Recognition of an ACR family protein by a minibinder

A tryptophan in a loop is the most distinctive residue of this site on an ACR family protein from Xanthomonadales. It ends a stretch that runs through glutamate, proline, glutamine, alanine and tyrosine, and a second, proline-rich loop also contributes to the surface. All structures and binding outcomes described here are computed predictions, with no experimental measurement behind them.

The target sequence, which may be one domain of the protein, is: MRRLAFLALLALSSSGCAGARQPWVELAGHRYSVELAVDDAQRARGLMFRDAMEQDHGMLFIHEAQEPQAYWMKNTKIPLDILYFDNDRKLVAQQRNVPPCTLGDACPSYPSNAPARYVLELNAGQADKLQLQDGSVLVFGPGIPTGK

The starting minibinder, 77 residues long, is: PQQQQEDEEEDENVSPAVRQQRLEQMRVMLKWYLKNGLDPQRLLNRPRNGRQTPRYGKYRRQFRRHVRELREELKKQ

Co-folded model of the target and the binder:
């Protein structure tokens, strides 16, 4: 009887993910599982409205072209590190410990100030923990789009 | 159009520091667009509510001034 509730939860888990793998990235020797944001709608939503995120989890934003970026925290309820990478997946800018924002369209932005193609958002404090240096290489796990 | 009026009203609720930050970011983006042969008007038409830079449509006077200044600057290079 007591193990039947566990079996029901496992059945829910297994129905959605046959053959699928959670994408991951590695940064400064540490692996993070990631959600991917690869189109305008996914990037626009980002991590909005999340109440929490696992410390070894983040979101990888993939742009069609390299350009200066300026992300904001509109409707973002958890503090984040916003990390900017160029076409070669080298870290070119860091905005650490960025606070939540409830000011709607009045929220400030946090620019890369350099051309960037990929943006990684992690819980605030991860870049501090890694002692992350510019030029660090973001390693993509399998199945992450790597087009030019 | 109605979108132009709405964009102008957005500026009233923004702190002076955030406003200055947006103008500086707009200039950085415009310089990139012009150097790479991209249409600067695309910056005004960016999707609203994205994780990316908010729309700059409320800063049309500053936008036009920046484009003019940056084109002159790039001609000297």

The binder lays its second helix across target Pro68, Ala70, Pro108 and Ser109, while a loop carrying binder Arg51 runs alongside target Ala70, Tyr71 and Trp72. Each mutant is made from, and compared with, the best design so far, called the current lead.

Predicted binding deteriorates sharply after V28A. Binder Val28, in the second helix, rests against target Pro68, and with alanine the binder cannot be placed reliably. Removing two methyl groups probably takes away useful nonpolar contact with the proline ring.

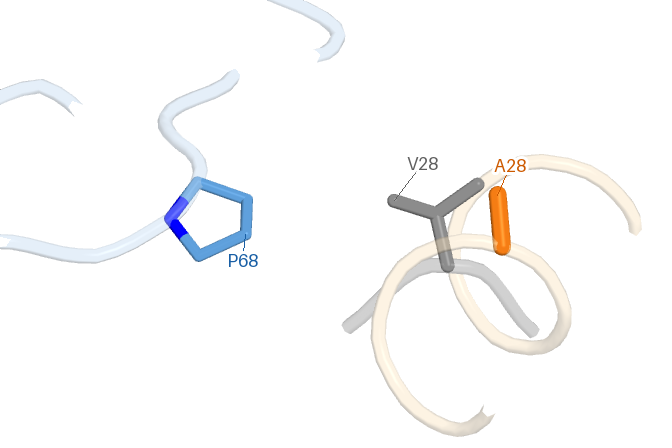
V28A beside target Pro68, with the old side chain in gray, the new one in orange and the target in blue. These views use one predicted model apiece and draw its polar contacts as dashes; a bond that most other predictions lack is treated as absent in the text.

Together, N13F, R22Y and Q52M reduce predicted binding. In the current lead, loop residue Asn13 only grazes target Ala106, but helical Arg22 hydrogen bonds to the backbone of target Asp105 and Cys107, and loop residue Gln52 to target Gln69. The mutant has no dependable pose. Losing those polar groups is a plausible cause, though no single replacement can be blamed.

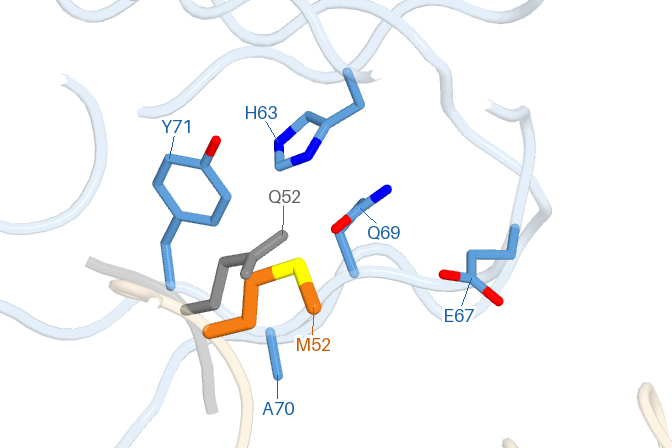
Q52M with target His63, Glu67, Gln69, Ala70 and Tyr71.

Y33F is a large predicted setback. Binder Tyr33, in the second helix, makes only glancing contact with target Glu67, yet removing its hydroxyl leaves the pose uncertain. The contacts do not explain so large an effect.

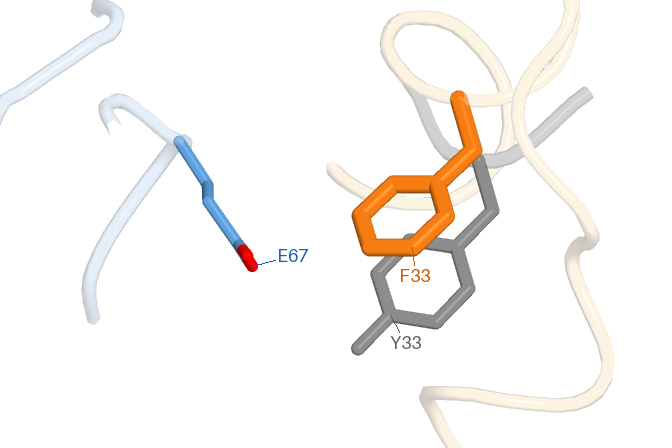
Y33F beside target Glu67.

With R22W and P54I, modelled binding comes out weaker than for the current lead. The binder gives up both the arginine that bonds to the target backbone and a loop proline that lies against target Trp72. No reliable complex emerges, and either loss could be responsible.

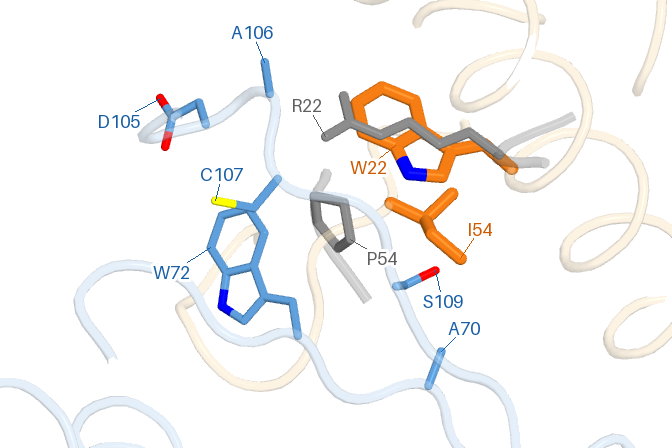
R22W and P54I with target residues including Trp72, Asp105 and Cys107.

Computed binding deteriorates greatly after Q21M. From the second helix, binder Gln21 touches target Ser109 and hydrogen bonds to its backbone. Methionine has similar reach but cannot donate a hydrogen bond, which may be why the mutant finds no convincing pose.

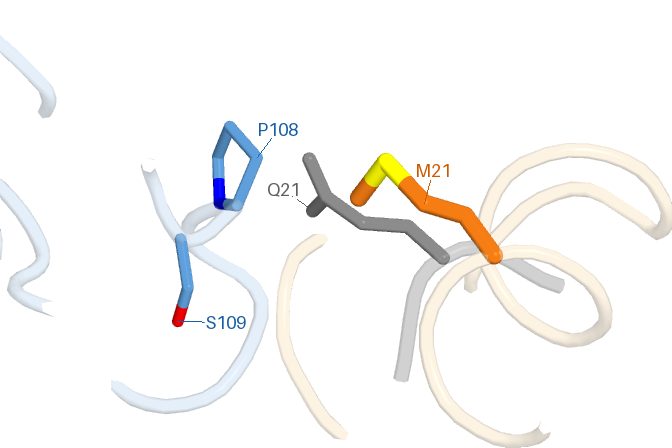
Q21M, laid onto the earlier design's pose, with target Pro108 and Ser109.

In this binder, G50V strongly reduces predicted binding. Binder Gly50 scarcely meets target Ala44, and the mutant's placement is uncertain, so contacts offer little explanation. The loop may need a backbone conformation that glycine adopts easily and branched valine resists.

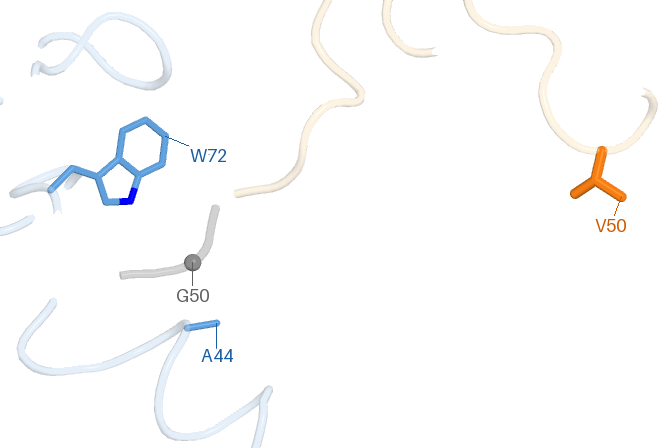
G50V, laid onto the earlier design's pose, with target Ala44 and Trp72.

T53A is a predicted improvement. This binder loop position pairs backbone to backbone with target Ala70, whichever side chain it carries. With alanine, binder Arg51 gains a main-chain hydrogen bond with target Arg43 and packing against Glu121, while the backbone of binder Gln52 bonds to target Trp72. The smaller side chain seems to let the loop settle more closely. This mutant replaces the starting design as the current lead.

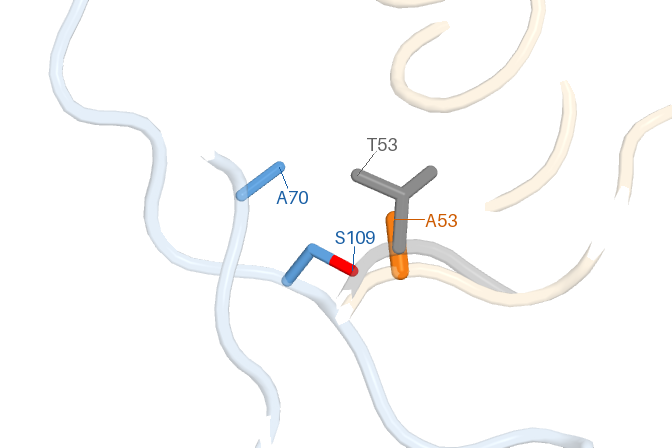
T53A with target Ala70 and Ser109.

With Q25D, W32Y and Y56F, predicted binding comes out stronger than for the current lead. In the binder's second helix, Asp25 keeps glutamine's contact with target Ala70 and adds a hydrogen bond to Ser109. Binder Tyr32 covers target Glu67, Pro68 and Pro115 as tryptophan does, and also bonds to the backbone of Gln66. Binder loop position 56 has no lasting contact in either form, and Arg51 gives up its recent gains while adding a backbone bond to target Trp72. The helix's new hydrogen bonds are a likely benefit, although the replacements are not tested separately. All three are carried forward.

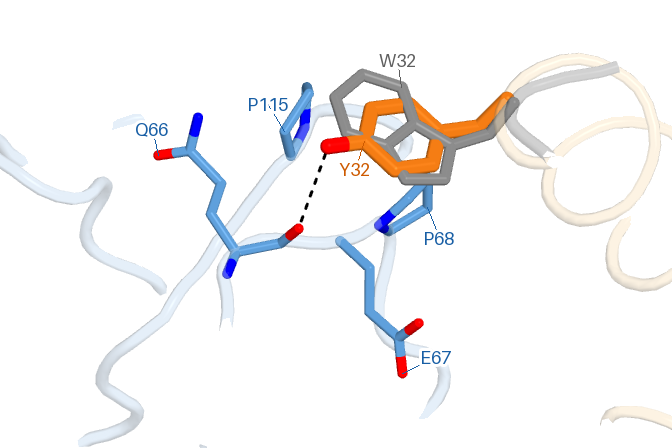
W32Y with target Gln66, Glu67, Pro68 and Pro115.

Modelled binding remains comparable after N49L. Asn49 in the binder loop only brushes target Ala44, and leucine finds no steady partner, so its nonpolar surface apparently goes unused. The current lead is unchanged.

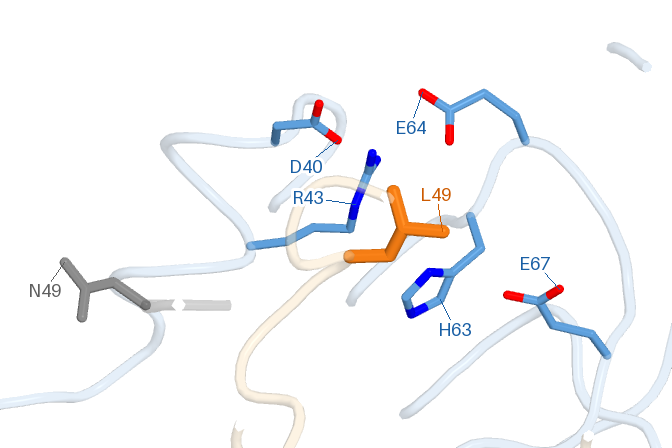
N49L, with the old binder laid onto the new pose, near target residues including Asp40, Arg43 and His63.

R48E does not appreciably alter predicted binding. Binder loop residue Arg48 forms a salt bridge with target Asp105 in the starting design but hardly reaches it in the current lead, and glutamate makes no persistent contact. Charge seems to matter little at so loose a position. The replacement is not kept.

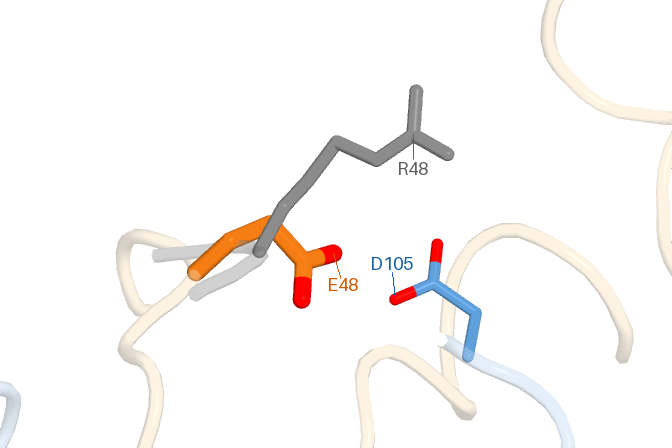
R48E beside target Asp105.

The pair Y33Q and R51D is a severe predicted setback. In the current lead, Tyr33 hydrogen bonds to target Glu67. Binder Arg51 lies against target Arg43, Ala44, Phe61 and Tyr71, bonds to Trp72 and Thr76, and forms a salt bridge with Glu121. The mutant cannot be positioned with confidence. Aspartate is probably too short for this niche and shares the charge of target Glu121, though losing the tyrosine may contribute too.

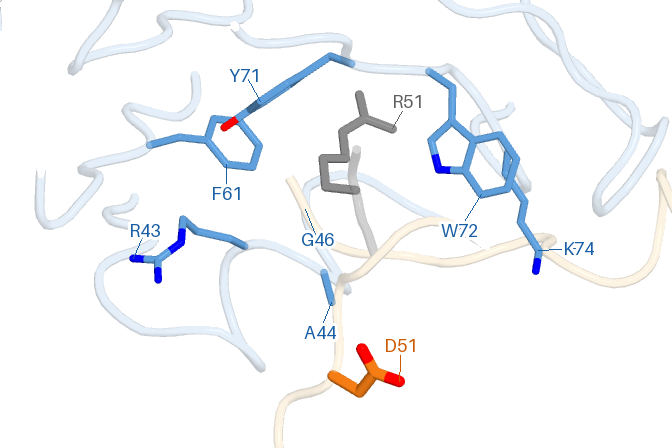
R51D, laid onto the earlier design's pose, with target residues including Arg43, Phe61, Tyr71 and Trp72.

With N49D and R60P, computed binding comes out stronger than for the current lead. Binder position 49 trades a faint contact with target Ala44 for one with His63, and position 60, in the binder's fourth helix, has no steady contact before or after. Elsewhere, binder Met29 gains contact with target Glu67 and binder Gln52 engages target Gln69 and Ala70 more fully, while binder Tyr33 loses its hydrogen bond. The benefit therefore looks indirect and cannot be assigned to either replacement. Both enter the current lead.

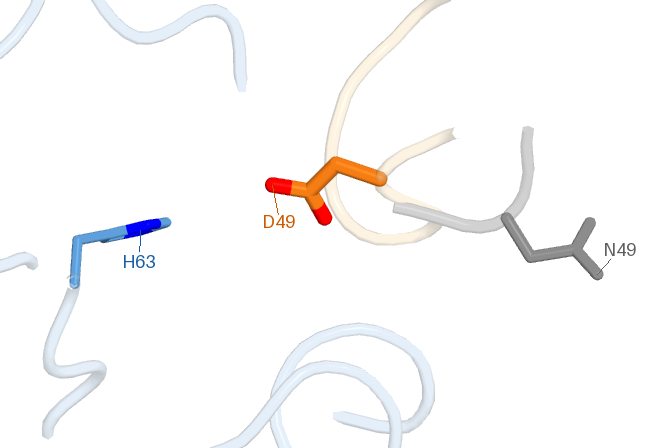
N49D, with the old binder laid onto the new pose, beside target His63.

Predicted binding deteriorates steeply after R22E, G50K and A53M. Binder Glu22 loses arginine's bonds to the backbone of target Asp105 and Cys107, as expected of a side chain that cannot donate to carbonyls. Binder Ala53 fits against target Trp72 and Ser109, whereas the bulkier Met53 loses those contacts and the backbone pairing with target Ala70. Binder Lys50 gains a salt bridge with target Asp40, but sits near the like charge of target Arg43 and lacks glycine's backbone bond to target Trp72. The new ion pair appears to be poor compensation for these losses.

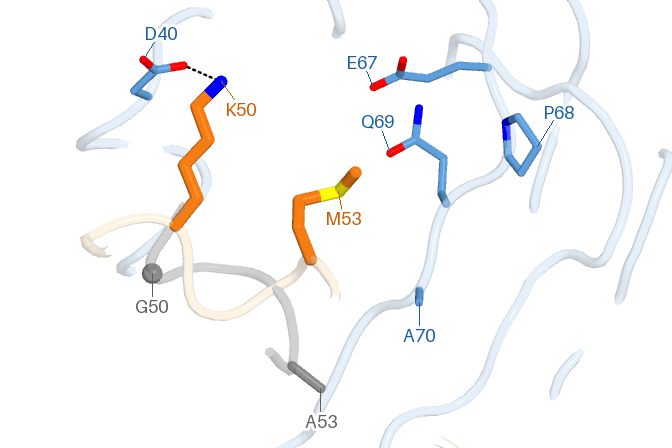
A53M and G50K, with the old binder laid onto the new pose, near target residues including Asp40, Gln69 and Ala70.

In this binder, Q21S reduces predicted binding. Binder Gln21 now hydrogen bonds to both the backbone and the side chain of target Ser109, which the substituted serine hardly reaches. Taken with the methionine mutant, this suggests that the position needs length as well as polarity.

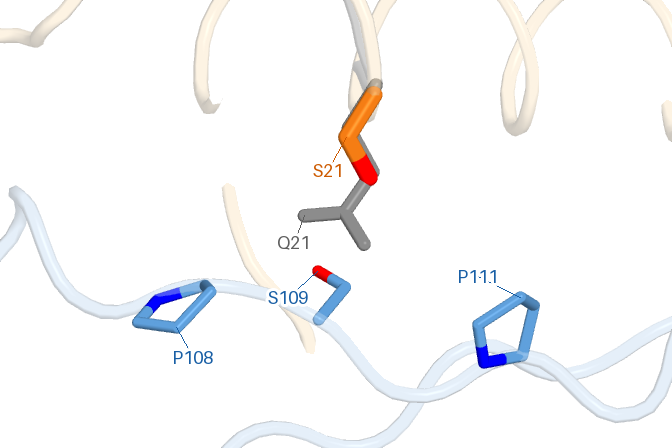
Q21S with target Pro108, Ser109 and Pro111.

The combination of D25I, R46K and R48E is a large computed setback. Binder Ile25 touches target Ala70 and Pro111 but forfeits the hydrogen bond to Ser109. In the binder loop, Lys46 preserves the salt bridge with target Glu67, Glu48 comes close to the like charge of target Asp40, and Ala53 loses its backbone pairing. Since R48E alone is neutral in an earlier lead, suspicion falls on the isoleucine, but repulsion in this new setting may also count.

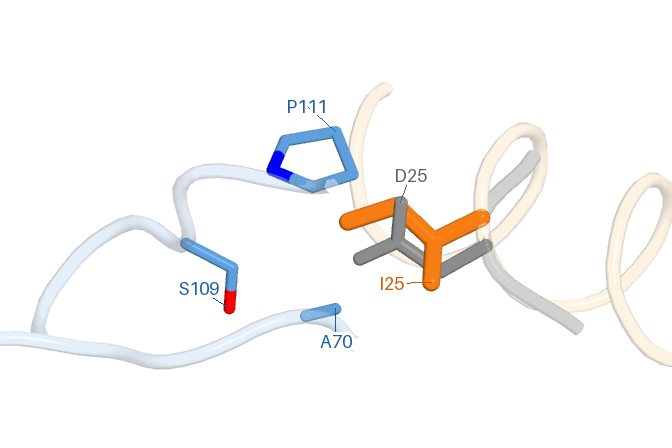
D25I with target Ala70, Ser109 and Pro111.

With Q21F, modelled binding comes out far weaker than for the current lead. A phenyl ring cannot reproduce glutamine's hydrogen bonds to target Ser109, and no trustworthy pose results. Like methionine, it fares worse than serine, which again points to the value of a polar tip.

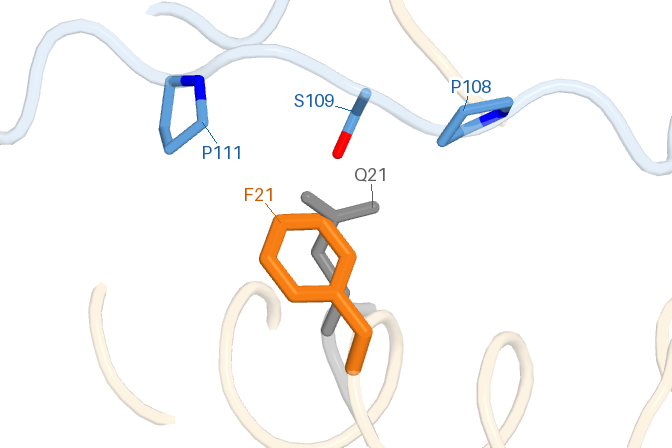
Q21F with target Pro108, Ser109 and Pro111.

Predicted binding deteriorates heavily after Y32L and Q52T. Binder Leu32 touches target Pro68 and Asn113 but loses tyrosine's bond to target Gln66 and its cover of Glu67 and Pro115. Binder Thr52 only skims the stretch where glutamine bonds to target Gln69 and Ala70 and leans on Tyr71. The whole pose shifts, and binder Gln21 loses its bond to the target backbone. Both shorter side chains may fail to hold the binder in register.

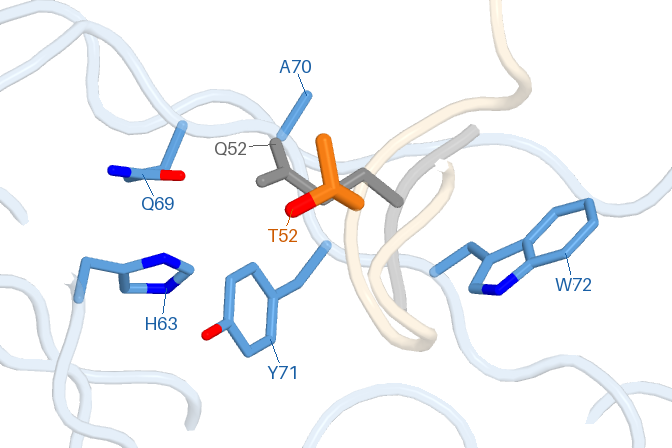
Q52T with target His63, Gln69, Ala70, Tyr71 and Trp72.

Together, N13Q, R22V and R55V greatly reduce computed binding. Binder Asn13 is peripheral, but Arg22 bonds to the target backbone at Asp105 and Cys107, and binder loop residue Arg55 does so at target Pro68 while resting on Ala70. Valine side chains can make none of these bonds, a likely reason why the mutant has no well-defined pose.

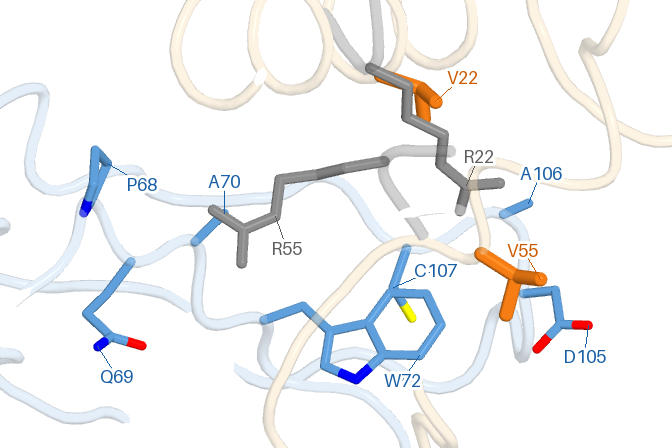
R22V and R55V with target residues including Pro68, Ala70, Asp105 and Cys107.

The pair R48Y and R51W is a predicted setback. Binder position 48 stays marginal as tyrosine. Binder Trp51 keeps the main-chain bonds to target Trp72 and still lies against Arg43 and Tyr71, but loses contact with target Phe61 and the salt bridge with Glu121. Binder Gln21 and Gln52 also lose hydrogen bonds. Aromatic bulk seems to replace only part of what arginine supplies, and the current lead stands.

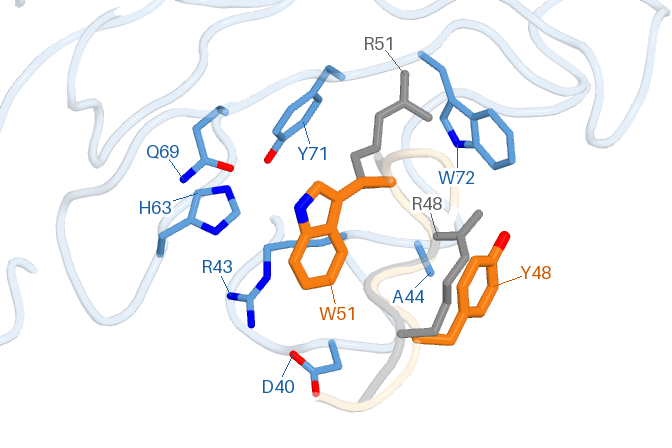
R51W and R48Y with target residues including Asp40, Arg43, His63, Tyr71 and Trp72.

The best design overall carries Q25D, W32Y, N49D, T53A, Y56F and R60P. It is predicted to bind far better than the starting design, and its interface is modelled with confidence.

Its sequence is: PQQQQEDEEEDENVSPAVRQQRLEDMRVMLKYYLKNGLDPQRLLNRPRDGRQAPRFGKYPRQFRRHVRELREELKKQ

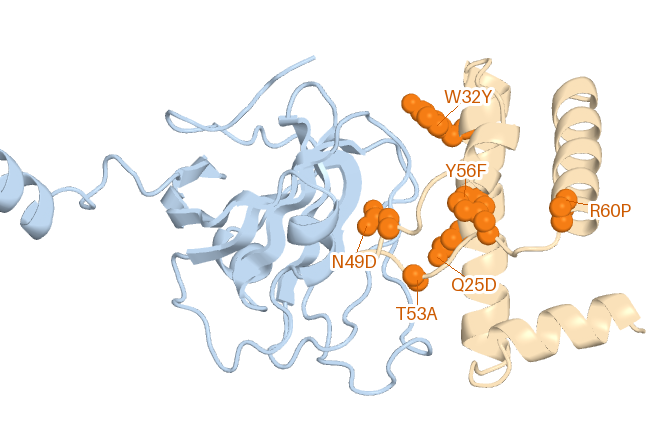
The whole final complex, with the target in pale blue, the binder in pale orange and the side chains that differ from the start as orange spheres.

The predictions favor a binder that satisfies this target's exposed backbone with both a loop and a helix. In the binder loop, they favor glycine at 50 and a small alanine at 53, with the main chain paired along target Ala70 and Trp72. Between them, binder Arg51 reaches past target Phe61 and Tyr71 to Glu121, and binder Gln52 offers a long amide to target Gln69 and Ala70. Binder Pro54 rests on target Trp72, binder Arg55 bonds to the backbone of target Pro68, and a positive charge at binder position 46 meets target Glu67.

On the binder helix, the predictions favor Gln21 and Asp25 as polar partners for target Ser109, Arg22 as a donor to the backbone of target Asp105 and Cys107, and Val28, Met29 and Tyr32 around target Pro68. They also favor keeping binder Tyr33. The evidence is most direct at binder positions 21, 28, 33, 50 and 53, where single replacements change the outcome; the other preferences rest on combined mutants or on contacts alone. Binder positions 48 and 49 appear more tolerant. The changes to avoid, by these predictions, are exchanging hydrogen-bonding side chains for nonpolar ones, shortening those that reach the target, crowding the small loop positions, and putting acids in place of the binder's arginines at 22 and 51.